Nanobody designs against Ala-tRNA(Pro) hydrolase

Target, Ala-tRNA(Pro) hydrolase from Gammaproteobacteria: MEALLSRLGIAFNKVEHPPLPDCQAADRFGLARPGQRIKNLFLRDNYGRQHILLLTTPDKQVDLKALSRQSGLSRLGFASAERLERYLGVAPGAVSLLALAQAPQGTVALWIDEALWQGQDFQCHPLVSHQTLVIPKTGVERFCDHLGIIPKVLAVPSR

Starting nanobody (VHH): QVQLVESGGGLVQAGGSLRLSCAASGITVSANNMAWYRQDPGKQRALVARILSSGSAFYDDSVKGRFTISRDNAKNTVHLQMNSLKPEDTAVYYCNAFDLRTLEKYWGQGTQVTVSS

This is the structural model for those sequences.
Amino acid sequence: MEALLSRLGIAFNKVEHPPLPDCQAADRFGLARPGQRIKNLFLRDNYGRQHILLLTTPDKQVDLKALSRQSGLSRLGFASAERLERYLGVAPGAVSLLALAQAPQGTVALWIDEALWQGQDFQCHPLVSHQTLVIPKTGVERFCDHLGIIPKVLAVPSR
Amino acid sequence: QVQLVESGGGLVQAGGSLRLSCAASGITVSANNMAWYRQDPGKQRALVARILSSGSAFYDDSVKGRFTISRDNAKNTVHLQMNSLKPEDTAVYYCNAFDLRTLEKYWGQGTQVTVSS
């Protein structure tokens, strides 16, 4: 069980499901799952010195050039699998908000699309199971507070 | 209760080898992420190598090709084979575990590695 979440008093619900091979299969199965789905994008700046976990809506096609200009950062790009493993300790395709618990303090910023943040409950995948956790916004906030992370909520531009 | 006990540190000549071991109890090494960190005096701990529950391994650029992380699932032990050692490899090395189910981090007490020129 997610012992850290329980110790922090974070309410969450678990939804069991079979192994899901891709996002479209998850979407079809997810008709019975409450809460907002999250698309996780792991980004880095052009120097590779700053890393960002961006949470957005699953259907948004993020405009990285526009996001870079809006944020005053030069040339955001997707981080490599090696950077995912280094900072979040997960393989490609296994990224979750909960992986921030493994990141060294101060190494990964959290950005949240305000379009996503309109929701009240969020689907987060545990790192090792075929469960989905439905975590309320207040639970996400407590999780971030525990990690010493202040989320940046922003309008994420789309293409 | 999770316990990580490192061994295998010591003094070695440059160009030599050491094998660090981390015996784990209360956590299954094959089911979680295991790692070796190093700490220089006055600095924060830095990741040296990580082995994911999948078996995939990551290495810091400074040690690629010289160090190998592995695990012995039957003995519930993680190893760091350190070859072609350099004086700059001198540090305290810590075993680290991240429990993927509970999201908890655990640390050993560390083992000193000293590489003489």
């Amino acid at each position: 069980m997610e012992a850290l979440l329980s110790r922090l008093g974070i309410a969450f619900n678990k939804v069991e499901h079979p192994p899901l091979p891709d996002c479209q299969a998850a979407d079809r199965f997810g008709l019975a799952r409450p809460g907002q789905r999250i698309k996780n994008l792991f980004l880095r700046d052009n120097y590779g010195r700053q890393h960002i976990l961006l949470l957005t809506t699953p259907d948004k096609q993020v405009d990285l050039k526009a996001l870079s200009r809006q944020s005053g950062l030069s040339r955001l790009g997707f981080a490599s699998a090696e950077r995912l493993e280094r900072y979040l300790g997960v393989a490609p395709g296994a990224v979750s908000l909960l992986a921030l618990a493994q990141a060294p303090q101060g190494t990964v910023a959290l950005w949240i699309d305000e379009a996503l943040w309109q929701g009240q409950d969020f689907q987060c995948h545990p790192l090792v199971s075929h469960q989905t956790l439905v975590i309320p916004k207040t639970g996400v906030e407590r999780f971030c507070d525990h990690l010493g992370i202040i989320p940046k909520v922003l309008a994420v531009p789309s293409r | 209760q999770v316990q990580l006990v490192e061994s295998g540190g010591g003094l070695v000549q440059a160009g030599g080898s050491l094998r660090l071991s981390c015996a784990a109890s209360g956590i299954t090494v094959s089911a979680n992420n295991m790692a070796w960190y190093r700490q220089d005096p006055g600095k924060q701990r830095a990741l040296v190598a990580r082995i994911l529950s999948s078996g995939s391994a990551f290495y810091d650029d400074s040690v690629k090709g010289r160090f190998t992380i592995s695990r012995d699932n039957a003995k519930n032990t993680v190893h760091l084979q350190m070859n072609s050692l350099k004086p700059e490899d001198t540090a305290v090395y810590y075993c680290n575990a991240f429990d993927l189910r509970t999201l908890e981090k655990y640390w050993g007490q560390g083992t000193q590695v000293t590489v003489s020129s």

The site had two main parts. The target's charged Glu82, Glu85 and Arg86 faced the binder's CDR2 loop and framework, while CDR3 lay against the target's N-terminus and its hydrophobic Leu4, Leu98 and Leu127. All structures and outcomes here were computed, not measured. Numbering is sequential along each chain, with no antibody scheme. Each design was made from the baseline, the best binder up to that point.

1. The first design changed the binder's Ala31 to Gly and Phe58 to Trp. Ala31 had no lasting contact, while Phe58 rested on target Glu82 and Arg86. The pair was predicted to be harmless but brought no gain and was not kept. Trp58 retained both contacts and hydrogen-bonded to Glu82, perhaps offsetting the loss of binder Asp60's salt bridge to Arg86.

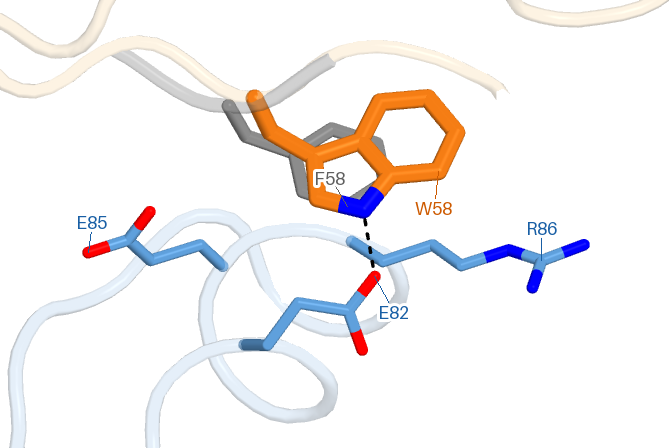
Phe58 to Trp, with the old side chain gray, the new one orange, and target Glu82, Glu85 and Arg86 blue. These views use one predicted model apiece and draw its polar contacts as dashes; a bond that most other predictions lack is treated as absent in the text.

2. The replacements were Ser56 to Ile and Leu103 to Phe. Ser56 had hydrogen-bonded to target Glu85, and Leu103 had nestled among target Leu4, Leu98 and Leu127. Predicted affinity fell sharply, and no reliable binding pose emerged. The ring may have fitted poorly among the leucines, though neither change was tested alone.

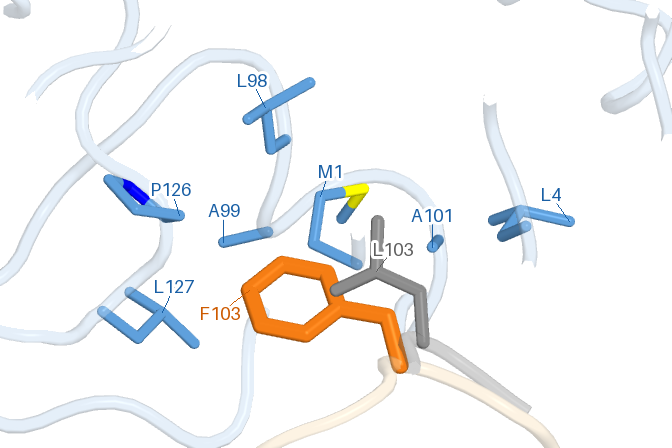
Leu103 to Phe near target Leu4, Leu98 and Leu127.

3. In CDR3, Arg101 to Val accompanied Thr102 to Trp. Arg101 had touched target Met1, while Thr102 lay on target Ala3 and shared a backbone hydrogen bond with Leu4. This was a poorer predicted binder. Those contacts survived and Val101 added a backbone bond to Met1, so the contacts did not explain the decline.

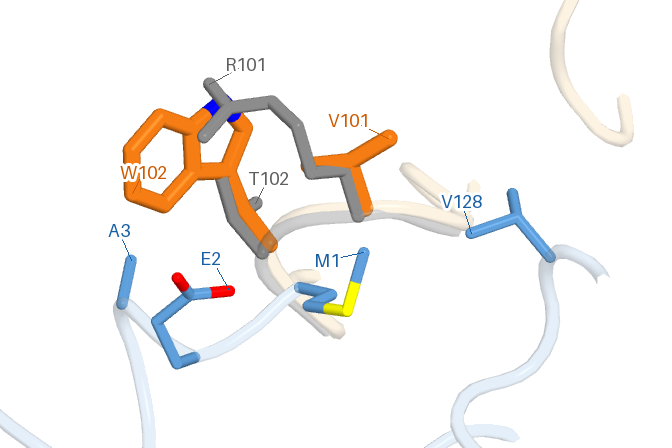
Arg101 to Val and Thr102 to Trp beside target Met1, Glu2 and Ala3.

4. Leu103 to Trp altered only the residue lying against target Leu4, Leu98 and Leu127. It was predicted to be very harmful. The binder could not be placed with confidence, which suggested that this hydrophobic patch could not accommodate a bulky, rigid indole.

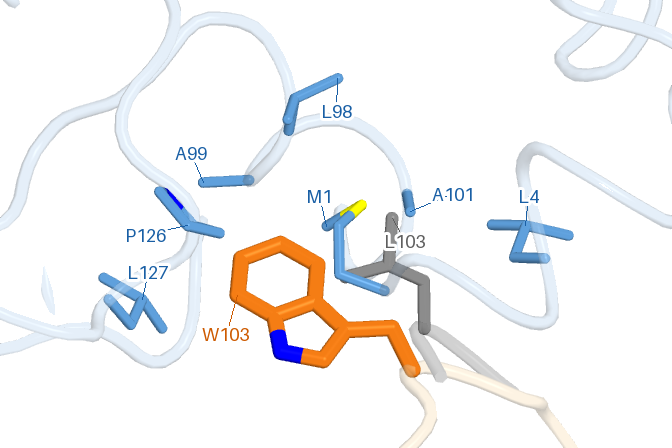
Leu103 to Trp near target Leu4, Leu98 and Leu127.

5. This design combined Ser56 to Gly with Ala57 to Gly. The serine had hydrogen-bonded to target Glu85, which the alanine only grazed. Predicted affinity rose, and the design became the baseline. Both glycines scarcely reached Glu85, and binder Asp60 lost its salt bridge to target Arg86. No new contact accounted for the gain, but glycine's flexibility may have eased the CDR2 turn.

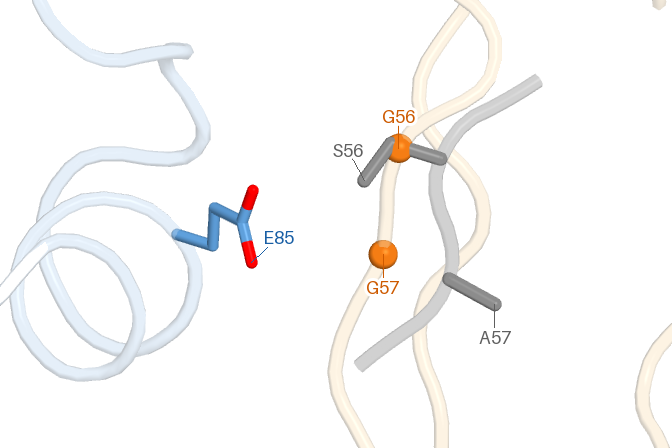
Ser56 to Gly and Ala57 to Gly beside target Glu85.

6. Lys105 to Arg replaced a side chain that lay along target Gln102 and hydrogen-bonded to the backbone there and at Ala103. The replacement was predicted to be harmful. Arg105 bonded to the target backbone at Ala101 and Gln102, while binder Phe98, Thr102 and Leu103 lost their packing against target Leu127, Ala3 and Leu98, respectively. The broader guanidinium group probably nudged CDR3 out of place.

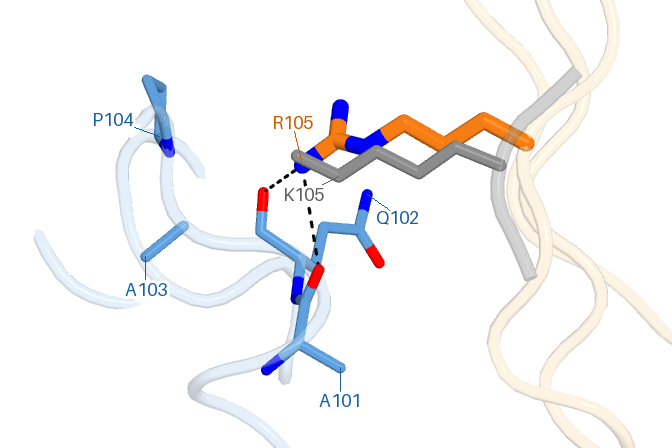
Lys105 to Arg beside target Ala101, Gln102 and Ala103.

7. Gly56 to Arg was paired with Phe98 to Tyr. Gly56 had brushed target Glu85, and Phe98 had covered target Ala101, Gln102 and Leu127. The result was a far poorer predicted binder, without a dependable pose. Burying tyrosine's hydroxyl may have been costly, but the arginine could also have contributed.

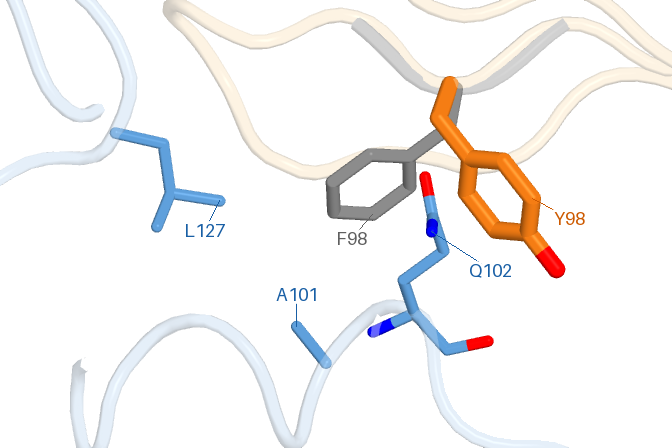
Phe98 to Tyr, overlaid on the earlier design's pose, with target Ala101, Gln102 and Leu127.

8. Phe58 to Ala removed the ring resting on target Glu82 and Arg86. It was predicted to be helpful and entered the baseline. Ala58 sat against target Glu85 and Arg86, the backbone of binder Tyr59 bonded to Arg86, and binder Leu47 and Arg50 reached target Pro104 and the Gln102 backbone, respectively. Target Glu82 lost both a repulsive neighbour, binder Asp61, and a salt bridge to binder Lys64, while binder Lys105 lost its bond to the Gln102 backbone. On balance, the smaller side chain seemed to let the surfaces settle closer.

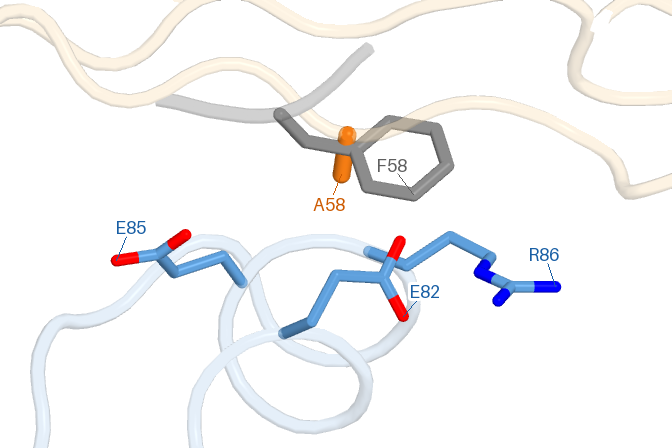
Phe58 to Ala beside target Glu82, Glu85 and Arg86.

9. Gly57 to Asn added a side chain where the binder had only skimmed target Glu85. Predicted affinity was essentially unchanged, and the baseline kept glycine. Asn57 made equally faint contact, so this position probably contributed little directly.

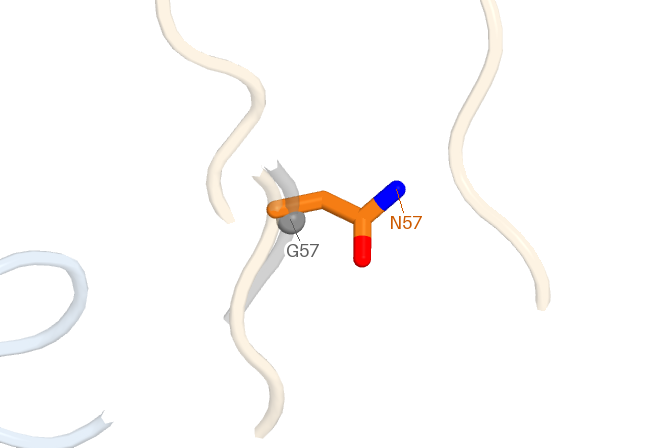
Gly57 to Asn, with no target residue near enough to draw.

10. Leu52 to Gln changed a residue seated against target Glu85, Gly89 and Val90. Predicted affinity fell steeply. Gln52 hydrogen-bonded to the Glu85 backbone and still met Gly89, but no longer Val90. Binder Leu47 also left target Pro104, although binder Lys64 regained its salt bridge. The polar gains apparently could not repay the lost nonpolar packing.

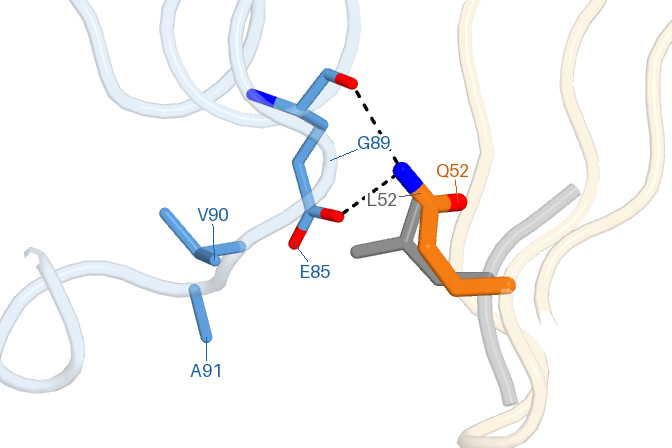
Leu52 to Gln beside target Glu85, Gly89 and Val90.

11. Phe98 to Lys exchanged the ring contacting target Ala101, Gln102 and Leu127 for a flexible, charged chain. This was predicted to be severely harmful, and no convincing complex formed. Lysine likely gave up the ring's broad packing while bringing charge onto a mostly nonpolar surface.

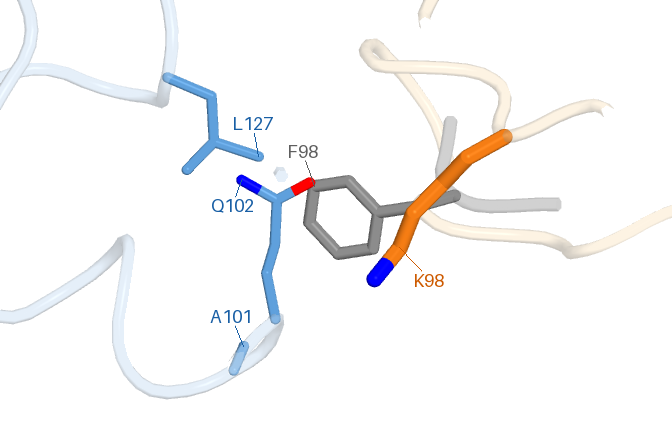
Phe98 to Lys near target Ala101, Gln102 and Leu127.

12. Arg50 to Lys came with Leu103 to Glu. Arg50 had hydrogen-bonded to the target backbone at Glu85, Arg86 and Gln102, and Leu103 had occupied the target's leucine patch. The design was a much poorer predicted binder, and its placement was uncertain. Either change could have been responsible, since lysine bridges carbonyls less readily than arginine and glutamate is costly to bury.

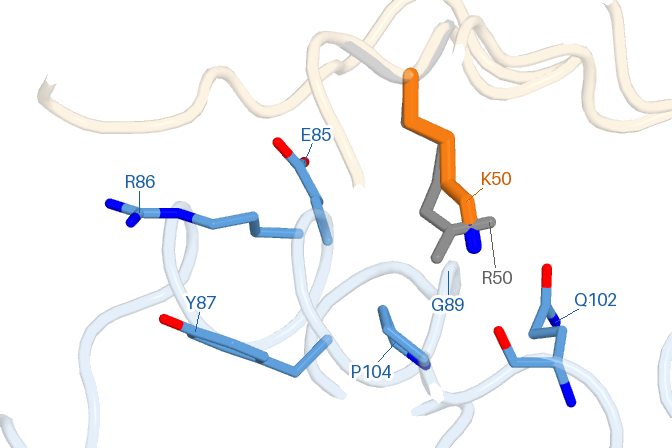
Arg50 to Lys, overlaid on the earlier design's pose, with target Glu85, Arg86 and Gln102.

13. The replacements were Gly56 to Lys and Arg101 to Glu. Gly56 by now had no persistent contact, and Arg101 only grazed target Met1, Glu2 and Val128. This was a better predicted binder and became the baseline. Lys56 lay against target Glu85 in a salt bridge, and Glu101 rested on target Met1 and bonded to its backbone. Binder Arg50 gained a bond to target Gln102, and binder Lys64 a salt bridge to target Glu82. Better charge matching plausibly helped, though the credit could not be divided.

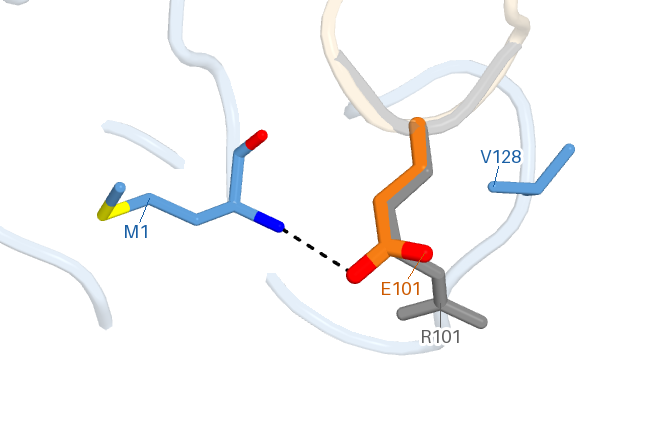
Arg101 to Glu beside target Met1 and Val128.

14. Glu104 to Gln neutralized a residue that touched target Leu4 and formed a salt bridge with target Arg7. Predicted affinity fell. Gln104 made only glancing contact with target Ala3 and Arg7, and binder Arg50 lost its newest bond, although binder Glu101 reached target Val128. The negative charge probably anchored this part of CDR3.

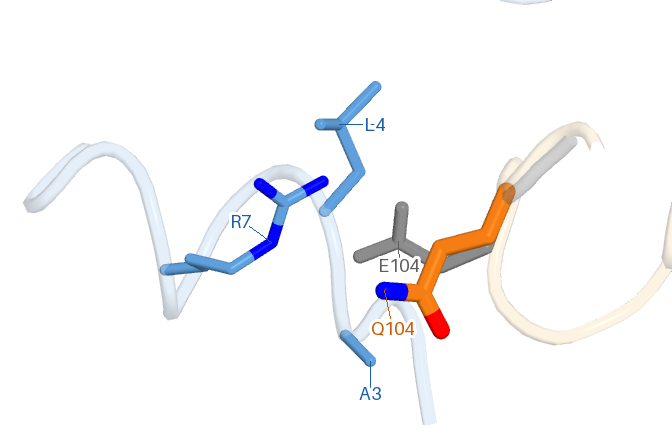
Glu104 to Gln beside target Ala3, Leu4 and Arg7.

15. Asn33 to Lys was combined with Arg50 to Pro. Both original residues had hydrogen-bonded to target Gln102 and to the target backbone, Asn33 at Gly89 and Arg50 at Glu85, Arg86 and Gln102. The pair was predicted to be very harmful. Lys33 kept only the Gly89 bond, and Pro50 merely leaned on Arg86. The binder shifted, forming other backbone bonds but drawing its Leu52 off target Gly89 and Val90. Loss of the original hydrogen-bond network was the likely cause.

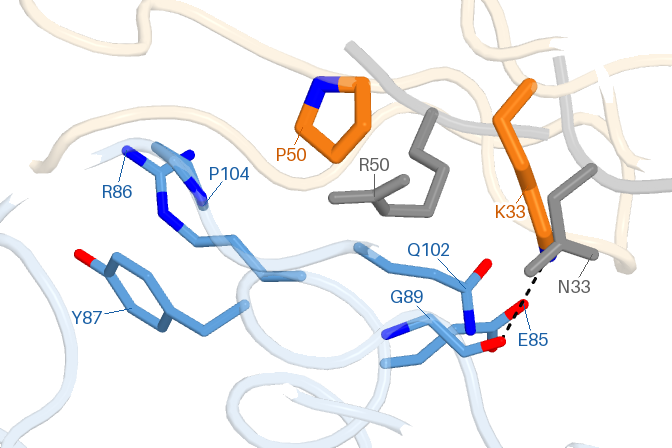
Arg50 to Pro and Asn33 to Lys near target Glu85, Arg86, Gly89 and Gln102.

16. This design changed Gly57 to Ala and Ala58 to Asp. Gly57 had no regular partner, whereas Ala58 sat against target Glu85 and Arg86. Predicted affinity fell greatly, with no trustworthy pose. Aspartate may have been repelled by target Glu82 and Glu85, and it seemed the likelier cause because position 57 had tolerated asparagine.

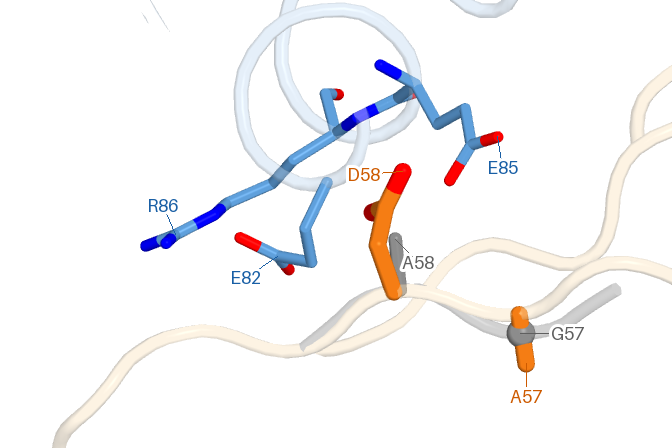
Ala58 to Asp and Gly57 to Ala, overlaid on the earlier design's pose, with target Glu82, Glu85 and Arg86.

17. Tyr59 to Phe removed the hydroxyl from a residue whose backbone bonded to target Glu82 and Arg86. The replacement was predicted to be harmless, and the baseline stood. Phe59 kept the Arg86 bond alone. The side chain probably mattered little because this position bound through its backbone.

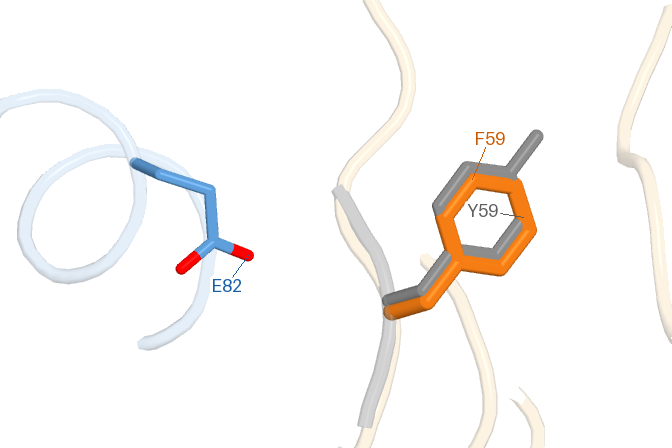
Tyr59 to Phe near target Glu82.

18. Tyr59 to Ser accompanied Leu103 to Met. Tyr59's backbone had bonded to target Glu82 and Arg86, and Leu103 had contacted target Glu2, Leu4, Leu98 and Leu127. A far poorer predicted binder resulted. Ser59 hardly reached Arg86, and binder Arg50, Leu52 and Ala58 each lost contact with part of the site. Met103 traded target Glu2 and Leu127 for Met1, Ala101 and Phe143. A loosened CDR2, an altered hydrophobic fit, or both may have been responsible.

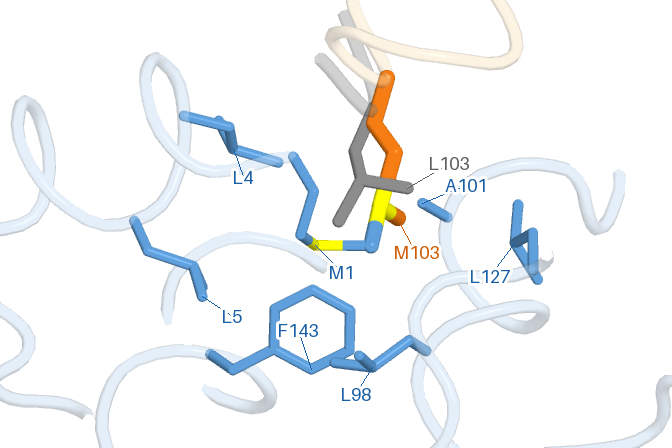
Leu103 to Met among target Leu4, Leu98, Leu127 and Phe143.

The best overall was design 13, a far better predicted binder than the start, with a confidently modelled interface. It carried Ser56 to Lys, Ala57 to Gly, Phe58 to Ala and Arg101 to Glu.

Final sequence: QVQLVESGGGLVQAGGSLRLSCAASGITVSANNMAWYRQDPGKQRALVARILSSGKGAYDDSVKGRFTISRDNAKNTVHLQMNSLKPEDTAVYYCNAFDLETLEKYWGQGTQVTVSS

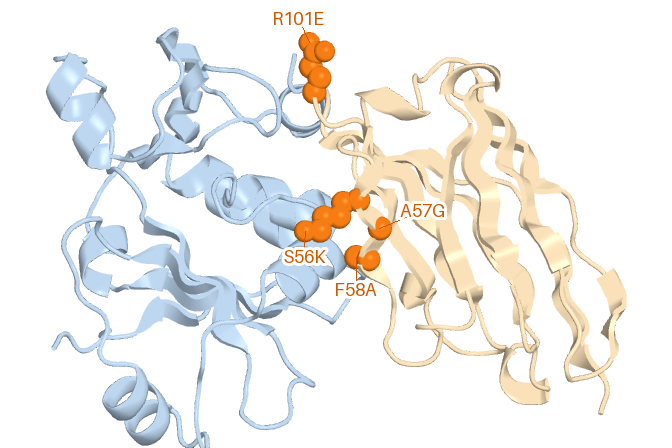
The final complex, with the target pale blue, the binder pale orange and side chains that differ from the start as orange spheres.

The predictions favored a binder with closely fitted hydrophobic residues: Leu103 in the target's leucine patch, Phe98 over target Ala101 and Leu127, and Leu52 against target Gly89 and Val90. Around these, they favored hydrogen bonds from binder Asn33 and Arg50, an acid at 104 facing target Arg7, and lysine over arginine at 105. Predicted gains came from a small residue at binder position 58, from glycines at 56 and 57 together, and then from Lys56 paired with Glu101. Binder positions 57 and 59 tolerated Asn and Phe, respectively. The predictions argued against polar Gln at 52, charged Lys at 98 and bulky Trp at 103. Less directly, because the replacements came in pairs, they also disfavored Asp at 58, Tyr at 98, the other substitutes tried for Leu103, and giving up Arg50.